# Side-chain substitutions in a minibinder against a RimI-like acetylase

A tryptophan on a β-strand marked the binding site on the target, a ribosomal protein S18 acetylase RimI-like enzyme from Stappiaceae. Valine and isoleucine lay nearby, with charged residues around them. The structures and binding outcomes described here were all computed, not measured.

Target sequence: MARPRIGSNRSPMRTMQVRQTRGQGGMEFYLRRLAEADLAVYKALRLEALRDHPDAFGTSFEEAVGLPDTVFEQQLRSNLILGGGFEEERFDAFAGFVVPPEEKVRHKGIIWGVYARPEVRRAGLAKALIQTIIDAVQGGIEQIQLSVGAGNGPAERLYRSLGFEPYGLEKNALKTGGRYIDEILMVLHMRQD

Starting binder, 63 residues: MFFSSPEEREEYAEQLKEYLPDPKEYEELLERLMRAGAGDKELFRAIFRALKAAAKKLKEEKE

Backbone model:
Amino acid sequence: MARPRIGSNRSPMRTMQVRQTRGQGGMEFYLRRLAEADLAVYKALRLEALRDHPDAFGTSFEEAVGLPDTVFEQQLRSNLILGGGFEEERFDAFAGFVVPPEEKVRHKGIIWGVYARPEVRRAGLAKALIQTIIDAVQGGIEQIQLSVGAGNGPAERLYRSLGFEPYGLEKNALKTGGRYIDEILMVLHMRQD
Amino acid sequence: MFFSSPEEREEYAEQLKEYLPDPKEYEELLERLMRAGAGDKELFRAIFRALKAAAKKLKEEKE
């Protein structure tokens, strides 16, 4: 989405650097928006996430691996996809954000596809990505929604630490590997100042 | 093919019929939602949920 309200070409997110300080040592993150020029790294990370964590995502690896590059280019174009890592231009995590196109729901944003490679988890990188998205859309969006698998305690705790609260449960939301996964539906109500 | 089967597509269409009974309207809406999903079912489902909740609230207010 190239509209000035969200993810515009003038967004400061393209040059952001985020540092997290833990009191016992700081970690520096390098975060920036992924664009169509980043197709290869985005596609690789997205497919890796789907392959390695089929329970965490509503899109199957088998469906996605056969898609043409133009599909992933459209995702990069129409979404704010933020990539992150511990070195500039090296990405080990990403999160996506989109505003629905319909007038009645344009006050909402959706976070999706949150993924961090196992070796960079527990370092706060996913939290920094999501917090950066929240900050970037403050003032234009009234609420942000996401879903998380009911058995994914670490992800649920992450979202709660960012202020997300459950508002529903979708029973048997995903069917994978012959079993069902419930999804917790969560919402963050943005401050209106 | 974006949906796994015609039956899957019809399940989403049936949910829209309650709020938009005209087939031209709900088919056009479903096509717009599919484009917004950008080839990703997870994204499509999230957008669909947000729209359906808004449509349900509007129907309840008219009663």

The binder met this site with its second and third helices and the loop between them. Each trial introduced mutations into the best design so far, called the template, and was judged against it.

## Trial 1: Tyrosine in place of Ala36 and Ala46

Tyrosine replaced both binder Ala36, which rested on target Pro101, and Ala46, which lay against target Ile110. The variant showed greatly reduced predicted binding and was set aside. It could not be placed reliably on the target. One or both rings probably lacked room, although their effects could not be separated.

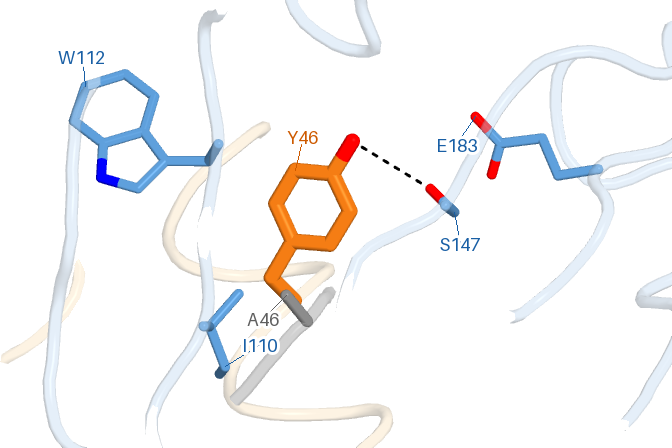
Tyrosine (orange) in place of Ala46 (gray), with target Ile110, Trp112, Ser147 and Glu183 in blue. In every panel, a dashed line is a polar contact in that particular model; some don't hold up in repeat predictions, and the text doesn't count them.

## Trial 2: Valine in place of Ala50

Valine replaced Ala50, a third-helix residue that only grazed target Val105, Lys108 and Gln145. Predicted affinity improved greatly, and the variant became the template. Val50 nestled against target Val105 and Ile110, suggesting that its extra methyl groups filled a hydrophobic space that alanine had left open.

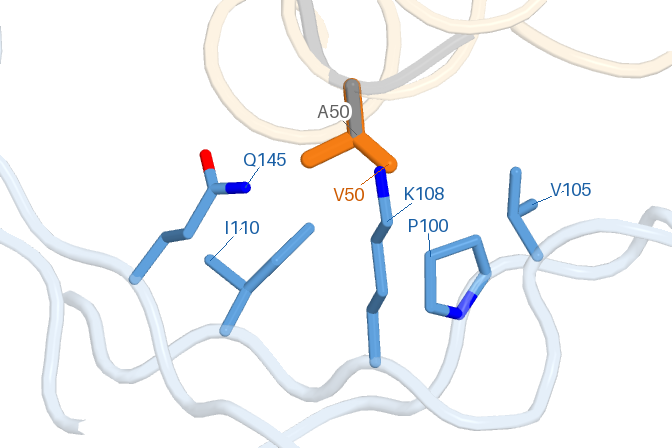
Valine in place of Ala50, with target Pro100, Val105, Lys108, Ile110 and Gln145.

## Trial 3: Leucine in place of Asp40, phenylalanine in place of Arg45

In the binder's loop, Asp40 formed a salt bridge with target Arg46, hydrogen-bonded to target Thr59 and touched target Trp112. Binder Arg45 paired with target Glu170 and Glu183. Substituting leucine and phenylalanine, respectively, left a far weaker predicted binder, and the template was retained. No dependable complex emerged. Removing the partners of charged target residues was a plausible cause, but neither mutation was tested alone.

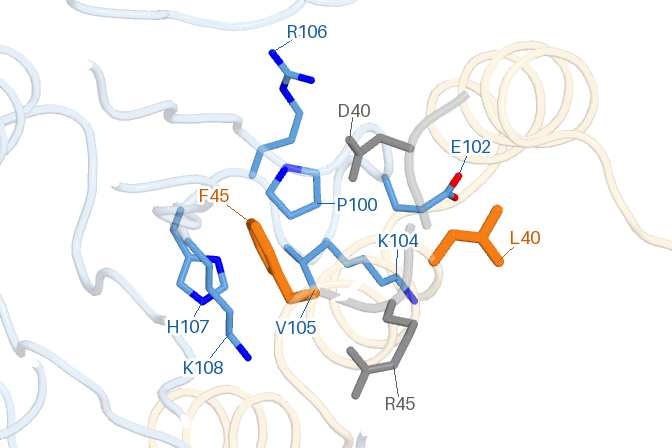
The variant with leucine in place of Asp40 and phenylalanine in place of Arg45, laid onto the template's pose, with target Pro100, Glu102 and Lys104 to Lys108.

## Trial 4: Glycine in place of Leu43, alanine in place of Arg45

Binder Leu43 covered target Val98 and Trp112, while Arg45 reached target Glu170 and Glu183. With glycine and alanine in their respective places, the binder was expected to bind far less avidly, and neither mutation was kept. Its position on the target was uncertain. Lost hydrophobic contact, lost salt bridges and glycine's tendency to loosen helices could each have contributed.

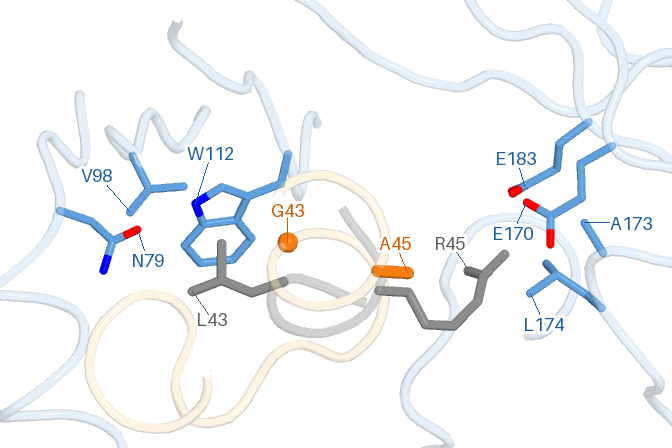
Glycine in place of Leu43 and alanine in place of Arg45, with target residues including Val98, Trp112, Glu170 and Glu183.

## Trial 5: Lysine in place of Leu29

Lysine replaced Leu29, which leaned from the second helix onto target Glu102. Taken alone, this mutation was predicted to make binding far less tight, so it was dropped. The model gave no trustworthy arrangement, despite the prospect of pairing opposite charges. Leucine may have supported the binder's own fold, but the contacts did not settle the matter.

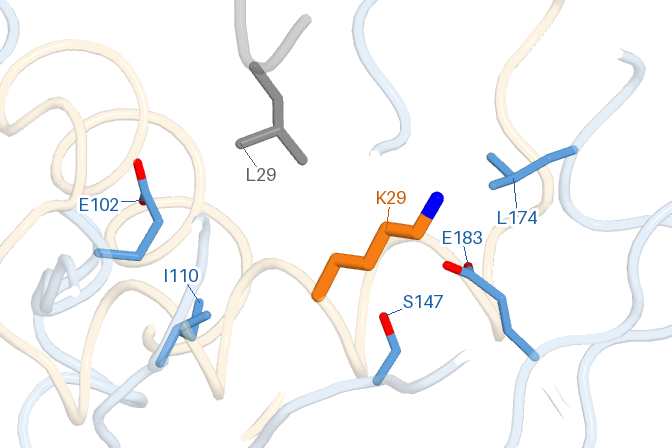
The variant with lysine in place of Leu29, laid onto the template's pose, with target Glu102, Ile110, Ser147, Leu174 and Glu183.

## Trial 6: Glutamine in place of Ala54, glutamate in place of Leu58

Glutamine replaced Ala54 and glutamate replaced Leu58, residues late in the third helix that scarcely reached target Val105 and Lys104, respectively. The variant showed improved predicted binding and became the template. Gln54 lay against target Val105, and Glu58 made a salt bridge alongside target Lys104. The pair apparently extended the interface along this target loop, though the share due to each was unknown.

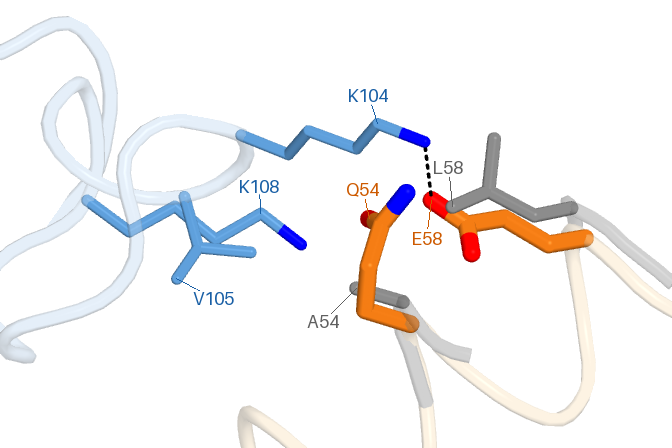
Glutamine in place of Ala54 and glutamate in place of Leu58, with target Lys104, Val105 and Lys108.

## Trial 7: Tryptophan in place of Ala46

Tryptophan replaced binder Ala46, the neighbor of target Ile110. Computed affinity fell sharply, and the template stood. The indole touched target Ile110, Gln145, Leu146 and Ser147, but binder Ala38 lost its hold on target Gln74 and Gln75. A large ring here probably pushed the binder out of position, a reading also consistent with the earlier tyrosine variant.

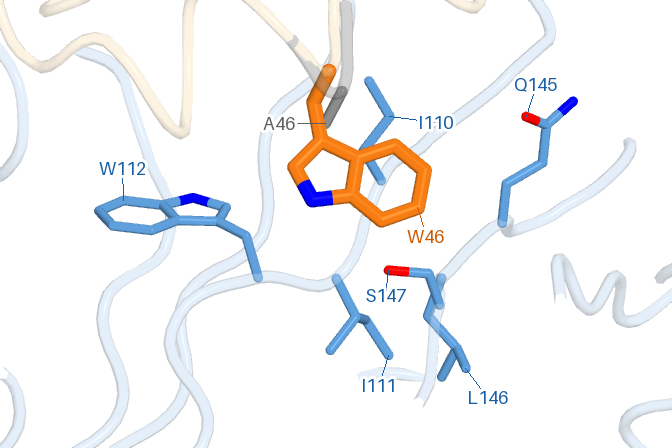
Tryptophan in place of Ala46, with target Ile110 to Trp112 and Gln145 to Ser147.

## Trial 8: Serine in place of Ala38

Ala38, in the binder's loop, sat against target Gln74 and Gln75 and hydrogen-bonded to the latter through its backbone. Serine in its place left a weaker predicted binder and was not adopted. Ser38 kept the packing and gained a hydrogen bond to target Ser78, but the backbone bond disappeared. The new bond seemingly did not repay that loss.

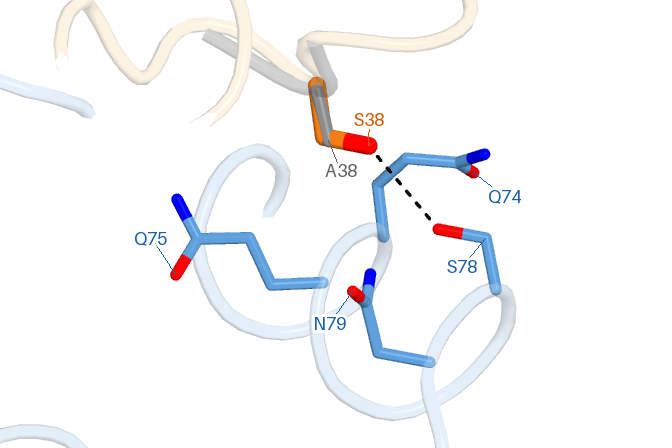
Serine in place of Ala38, with target Gln74, Gln75, Ser78 and Asn79.

## Trial 9: Glutamine in place of Glu42

Binder Glu42 formed a salt bridge with target Arg46, lay against target Phe57 and Gly58, and hydrogen-bonded to the backbone of target Gly113. Its own backbone bonded to target Thr59. With glutamine here, the binder was expected to bind far less avidly, so glutamate stayed. No reliable binding mode was found. Because the two side chains are nearly the same size, the result pointed to a need for the charged carboxylate.

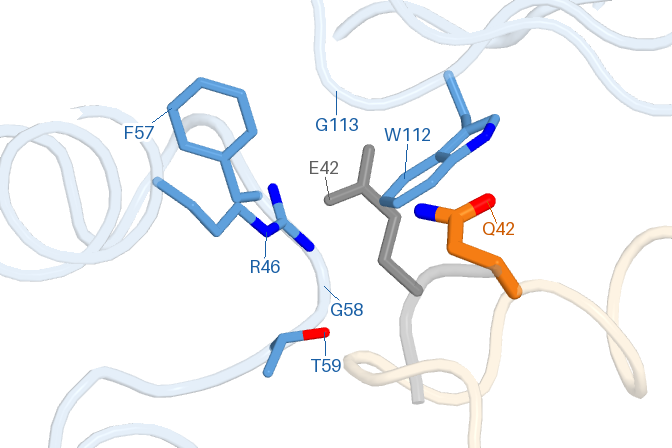
The variant with glutamine in place of Glu42, laid onto the template's pose, with target Arg46, Phe57 to Thr59, Trp112 and Gly113.

## Trial 10: Tyrosine in place of Ala38

Tyrosine replaced Ala38 beside target Gln74 and Gln75. The variant was predicted to bind less tightly than the template and was set aside. Tyr38 preserved alanine's contacts, including the backbone bond, and also reached target Ser78, but binder Leu29 parted from target Glu102. As with serine, a larger residue may have shifted the fit enough to cost an existing contact.

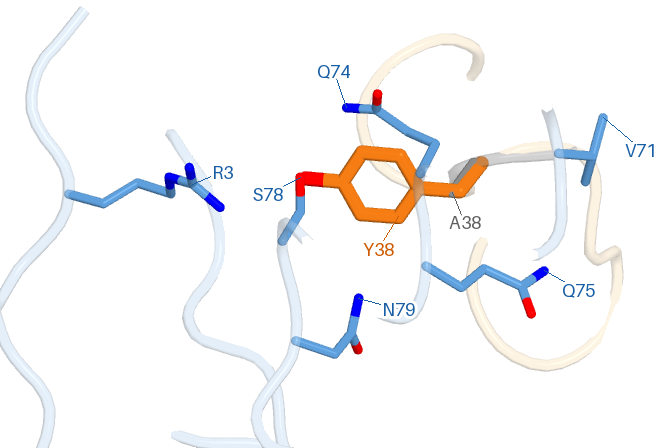
Tyrosine in place of Ala38, with target residues including Val71, Gln74, Gln75 and Ser78.

## Trial 11: Valine in place of Arg49

Valine replaced binder Arg49, which paired with target Glu170 and Glu183 and lay across target Leu185. The variant showed greatly reduced binding in the prediction and was discarded. Val49 still touched the leucine, but the salt bridges were gone, as was a hydrogen bond from binder Arg45 to the backbone of target Ala173. This acidic patch appeared to need a long, positive side chain.

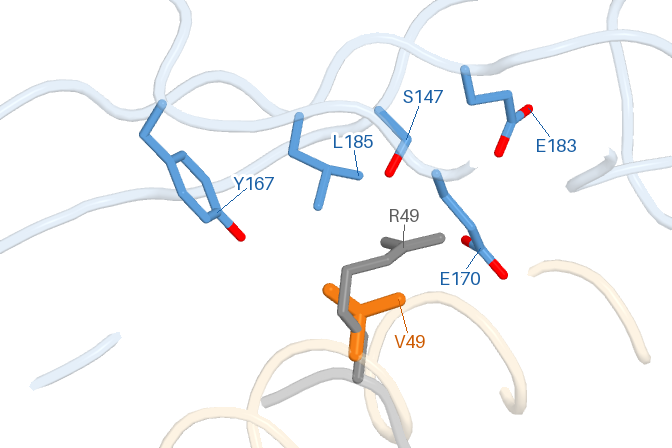
Valine in place of Arg49, with target Ser147, Tyr167, Glu170, Glu183 and Leu185.

## Trial 12: Phenylalanine in place of Leu43

Phenylalanine replaced Leu43 over target Val98 and Trp112. Modelled affinity dropped steeply, and leucine was retained. The ring kept those neighbors and added target Asn79, while binder Asp40 and Arg49 gained hydrogen bonds to target Gln75 and Ser147, respectively. However, binder Ala36 left target Pro101, and binder Ala38 left target Gln75. The extra bulk probably reseated the binder less favorably.

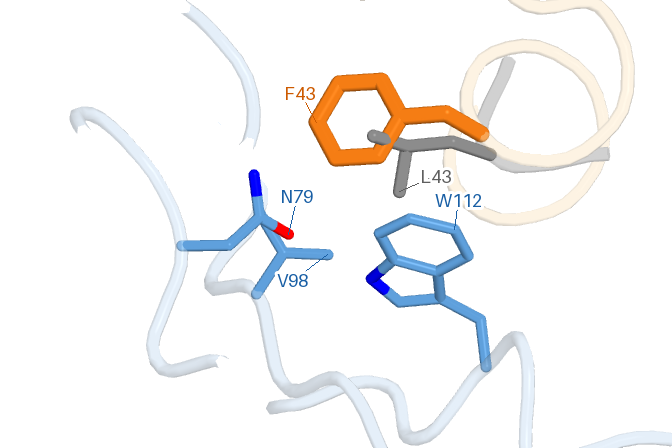
Phenylalanine in place of Leu43, with target Asn79, Val98 and Trp112.

## Trial 13: Lysine in place of Arg32, arginine in place of Val50

Binder Arg32 formed a salt bridge with target Glu102, and Val50 fitted against target Val105 and Ile110. Lysine at the first position and arginine at the second left a far weaker predicted binder, and the template was unchanged. The complex could not be modelled with confidence. Forcing a long, charged residue into a hydrophobic space was a plausible cause, although the lysine may also have contributed.

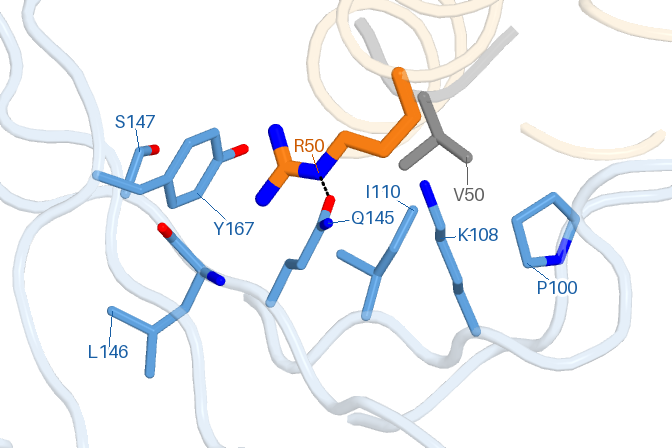
Arginine in place of Val50, with target residues including Pro100, Lys108, Ile110 and Gln145.

## Trial 14: Valine in place of Glu42

Valine replaced binder Glu42, the partner of target Arg46, Phe57 to Thr59 and Gly113. With this mutation, the binder was expected to bind far less avidly, and it was not kept. Val42 merely brushed target Trp112. Binder Ala38 also lost target Gln75, and Asp40 no longer rested on target Thr59, suggesting that glutamate had helped to anchor the adjoining binder loop.

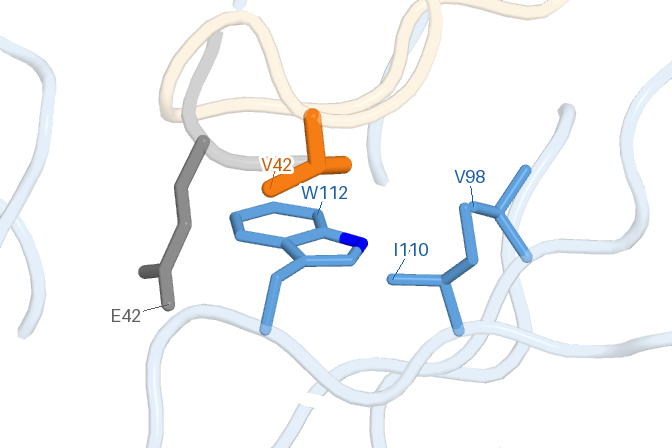
Valine in place of Glu42, with the template laid onto the variant's pose, near target Val98, Ile110 and Trp112.

## Trial 15: Histidine in place of Arg32

Histidine replaced Arg32, which lay along target Glu102 and paired with its charge. Taken alone, the mutation was predicted to loosen binding, so arginine stayed. His32 hardly reached the glutamate. Being shorter and mostly uncharged at neutral pH, it probably could not sustain the salt bridge.

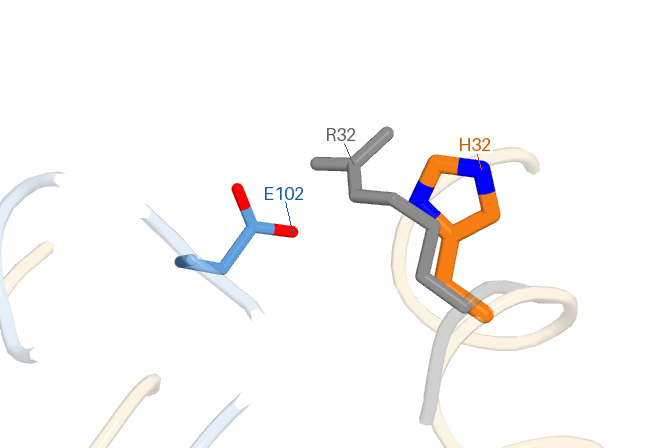
Histidine in place of Arg32, with target Glu102.

## Trial 16: Alanine in place of Gly39, glutamine in place of Glu42

Alanine replaced Gly39, which skimmed target Leu67, Val71 and Gln75, and glutamine replaced Glu42 opposite target Arg46. The variant showed greatly reduced predicted binding and was dropped. Ala39 met target Val71. Gln42 made a hydrogen bond instead of a salt bridge to target Arg46 and lost the bond to target Gly113, while binder Ala38 left target Gln74 and Gln75. Glutamine alone had already been costly, and alanine evidently did not rescue it.

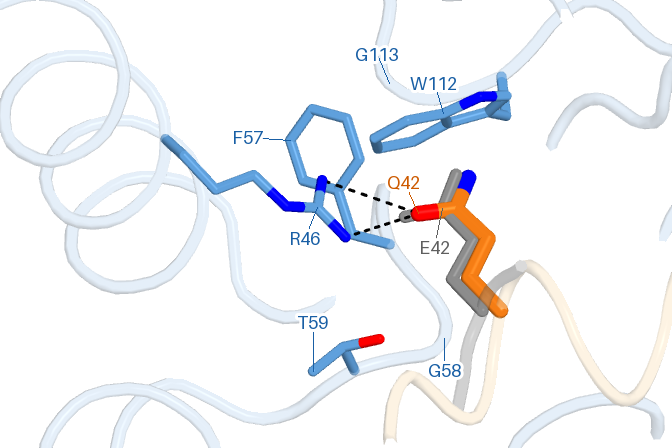
Glutamine in place of Glu42, with target Arg46, Phe57 to Thr59, Trp112 and Gly113.

## Trial 17: Valine in place of Leu51

Valine replaced Leu51, a third-helix residue touching target Glu102. Predicted affinity improved, and the variant became the template. Val51 kept that contact, while binder Leu33 now reached target Pro101 and binder Gln54 reached target Lys104. The shorter side chain may have let both helices settle closer to this target loop.

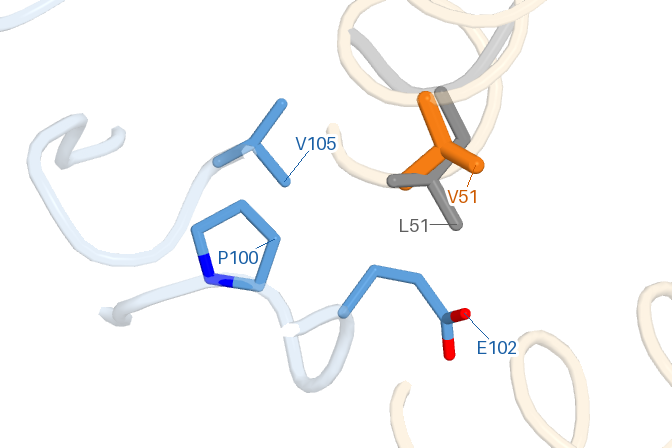
Valine in place of Leu51, with target Pro100, Glu102 and Val105.

## The design with Val50, Val51, Gln54 and Glu58

The best design combined the mutations of trials 2, 6 and 17. Its predicted binding was far better than that of the starting binder, and its interface was modelled with confidence.

Final sequence: MFFSSPEEREEYAEQLKEYLPDPKEYEELLERLMRAGAGDKELFRAIFRVVKAQAKKEKEEKE

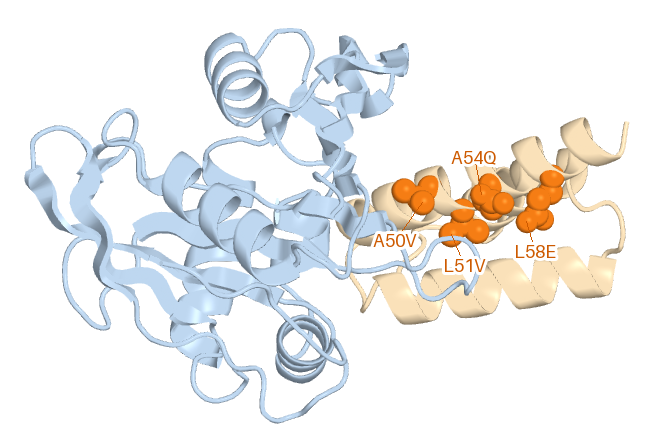
The final complex, with the target in pale blue, the binder in pale orange and the side chains that differ from the start as orange spheres.

## What the target wanted from a binder

The predictions favored a closely fitted hydrophobic center: binder Leu43 over target Val98 and Trp112, a small Ala46 against target Ile110, and Val50 against target Pro100, Val105 and Ile110.

Around it, they favored complementary charges, most clearly binder Glu42 at target Arg46, Arg49 at the acidic patch around target Glu170, and Arg32 at target Glu102. Binder Asp40 and Arg45 fitted the same pattern, although they were changed only in double mutants. Along the target loop from Pro100 to Val105, the preferred binder residues were nonpolar Leu29, compact Val51 and the polar pair of Gln54 and Glu58.

The changes to avoid in the binder, by these predictions, were aromatic rings at 43 and 46, enlargement of Ala38, lysine at 29, and loss of charge at 32, 42 or 49. Larger side chains often gained contacts locally while breaking others elsewhere, so the favored residues were those that suited their own site and left the rest of the interface in place.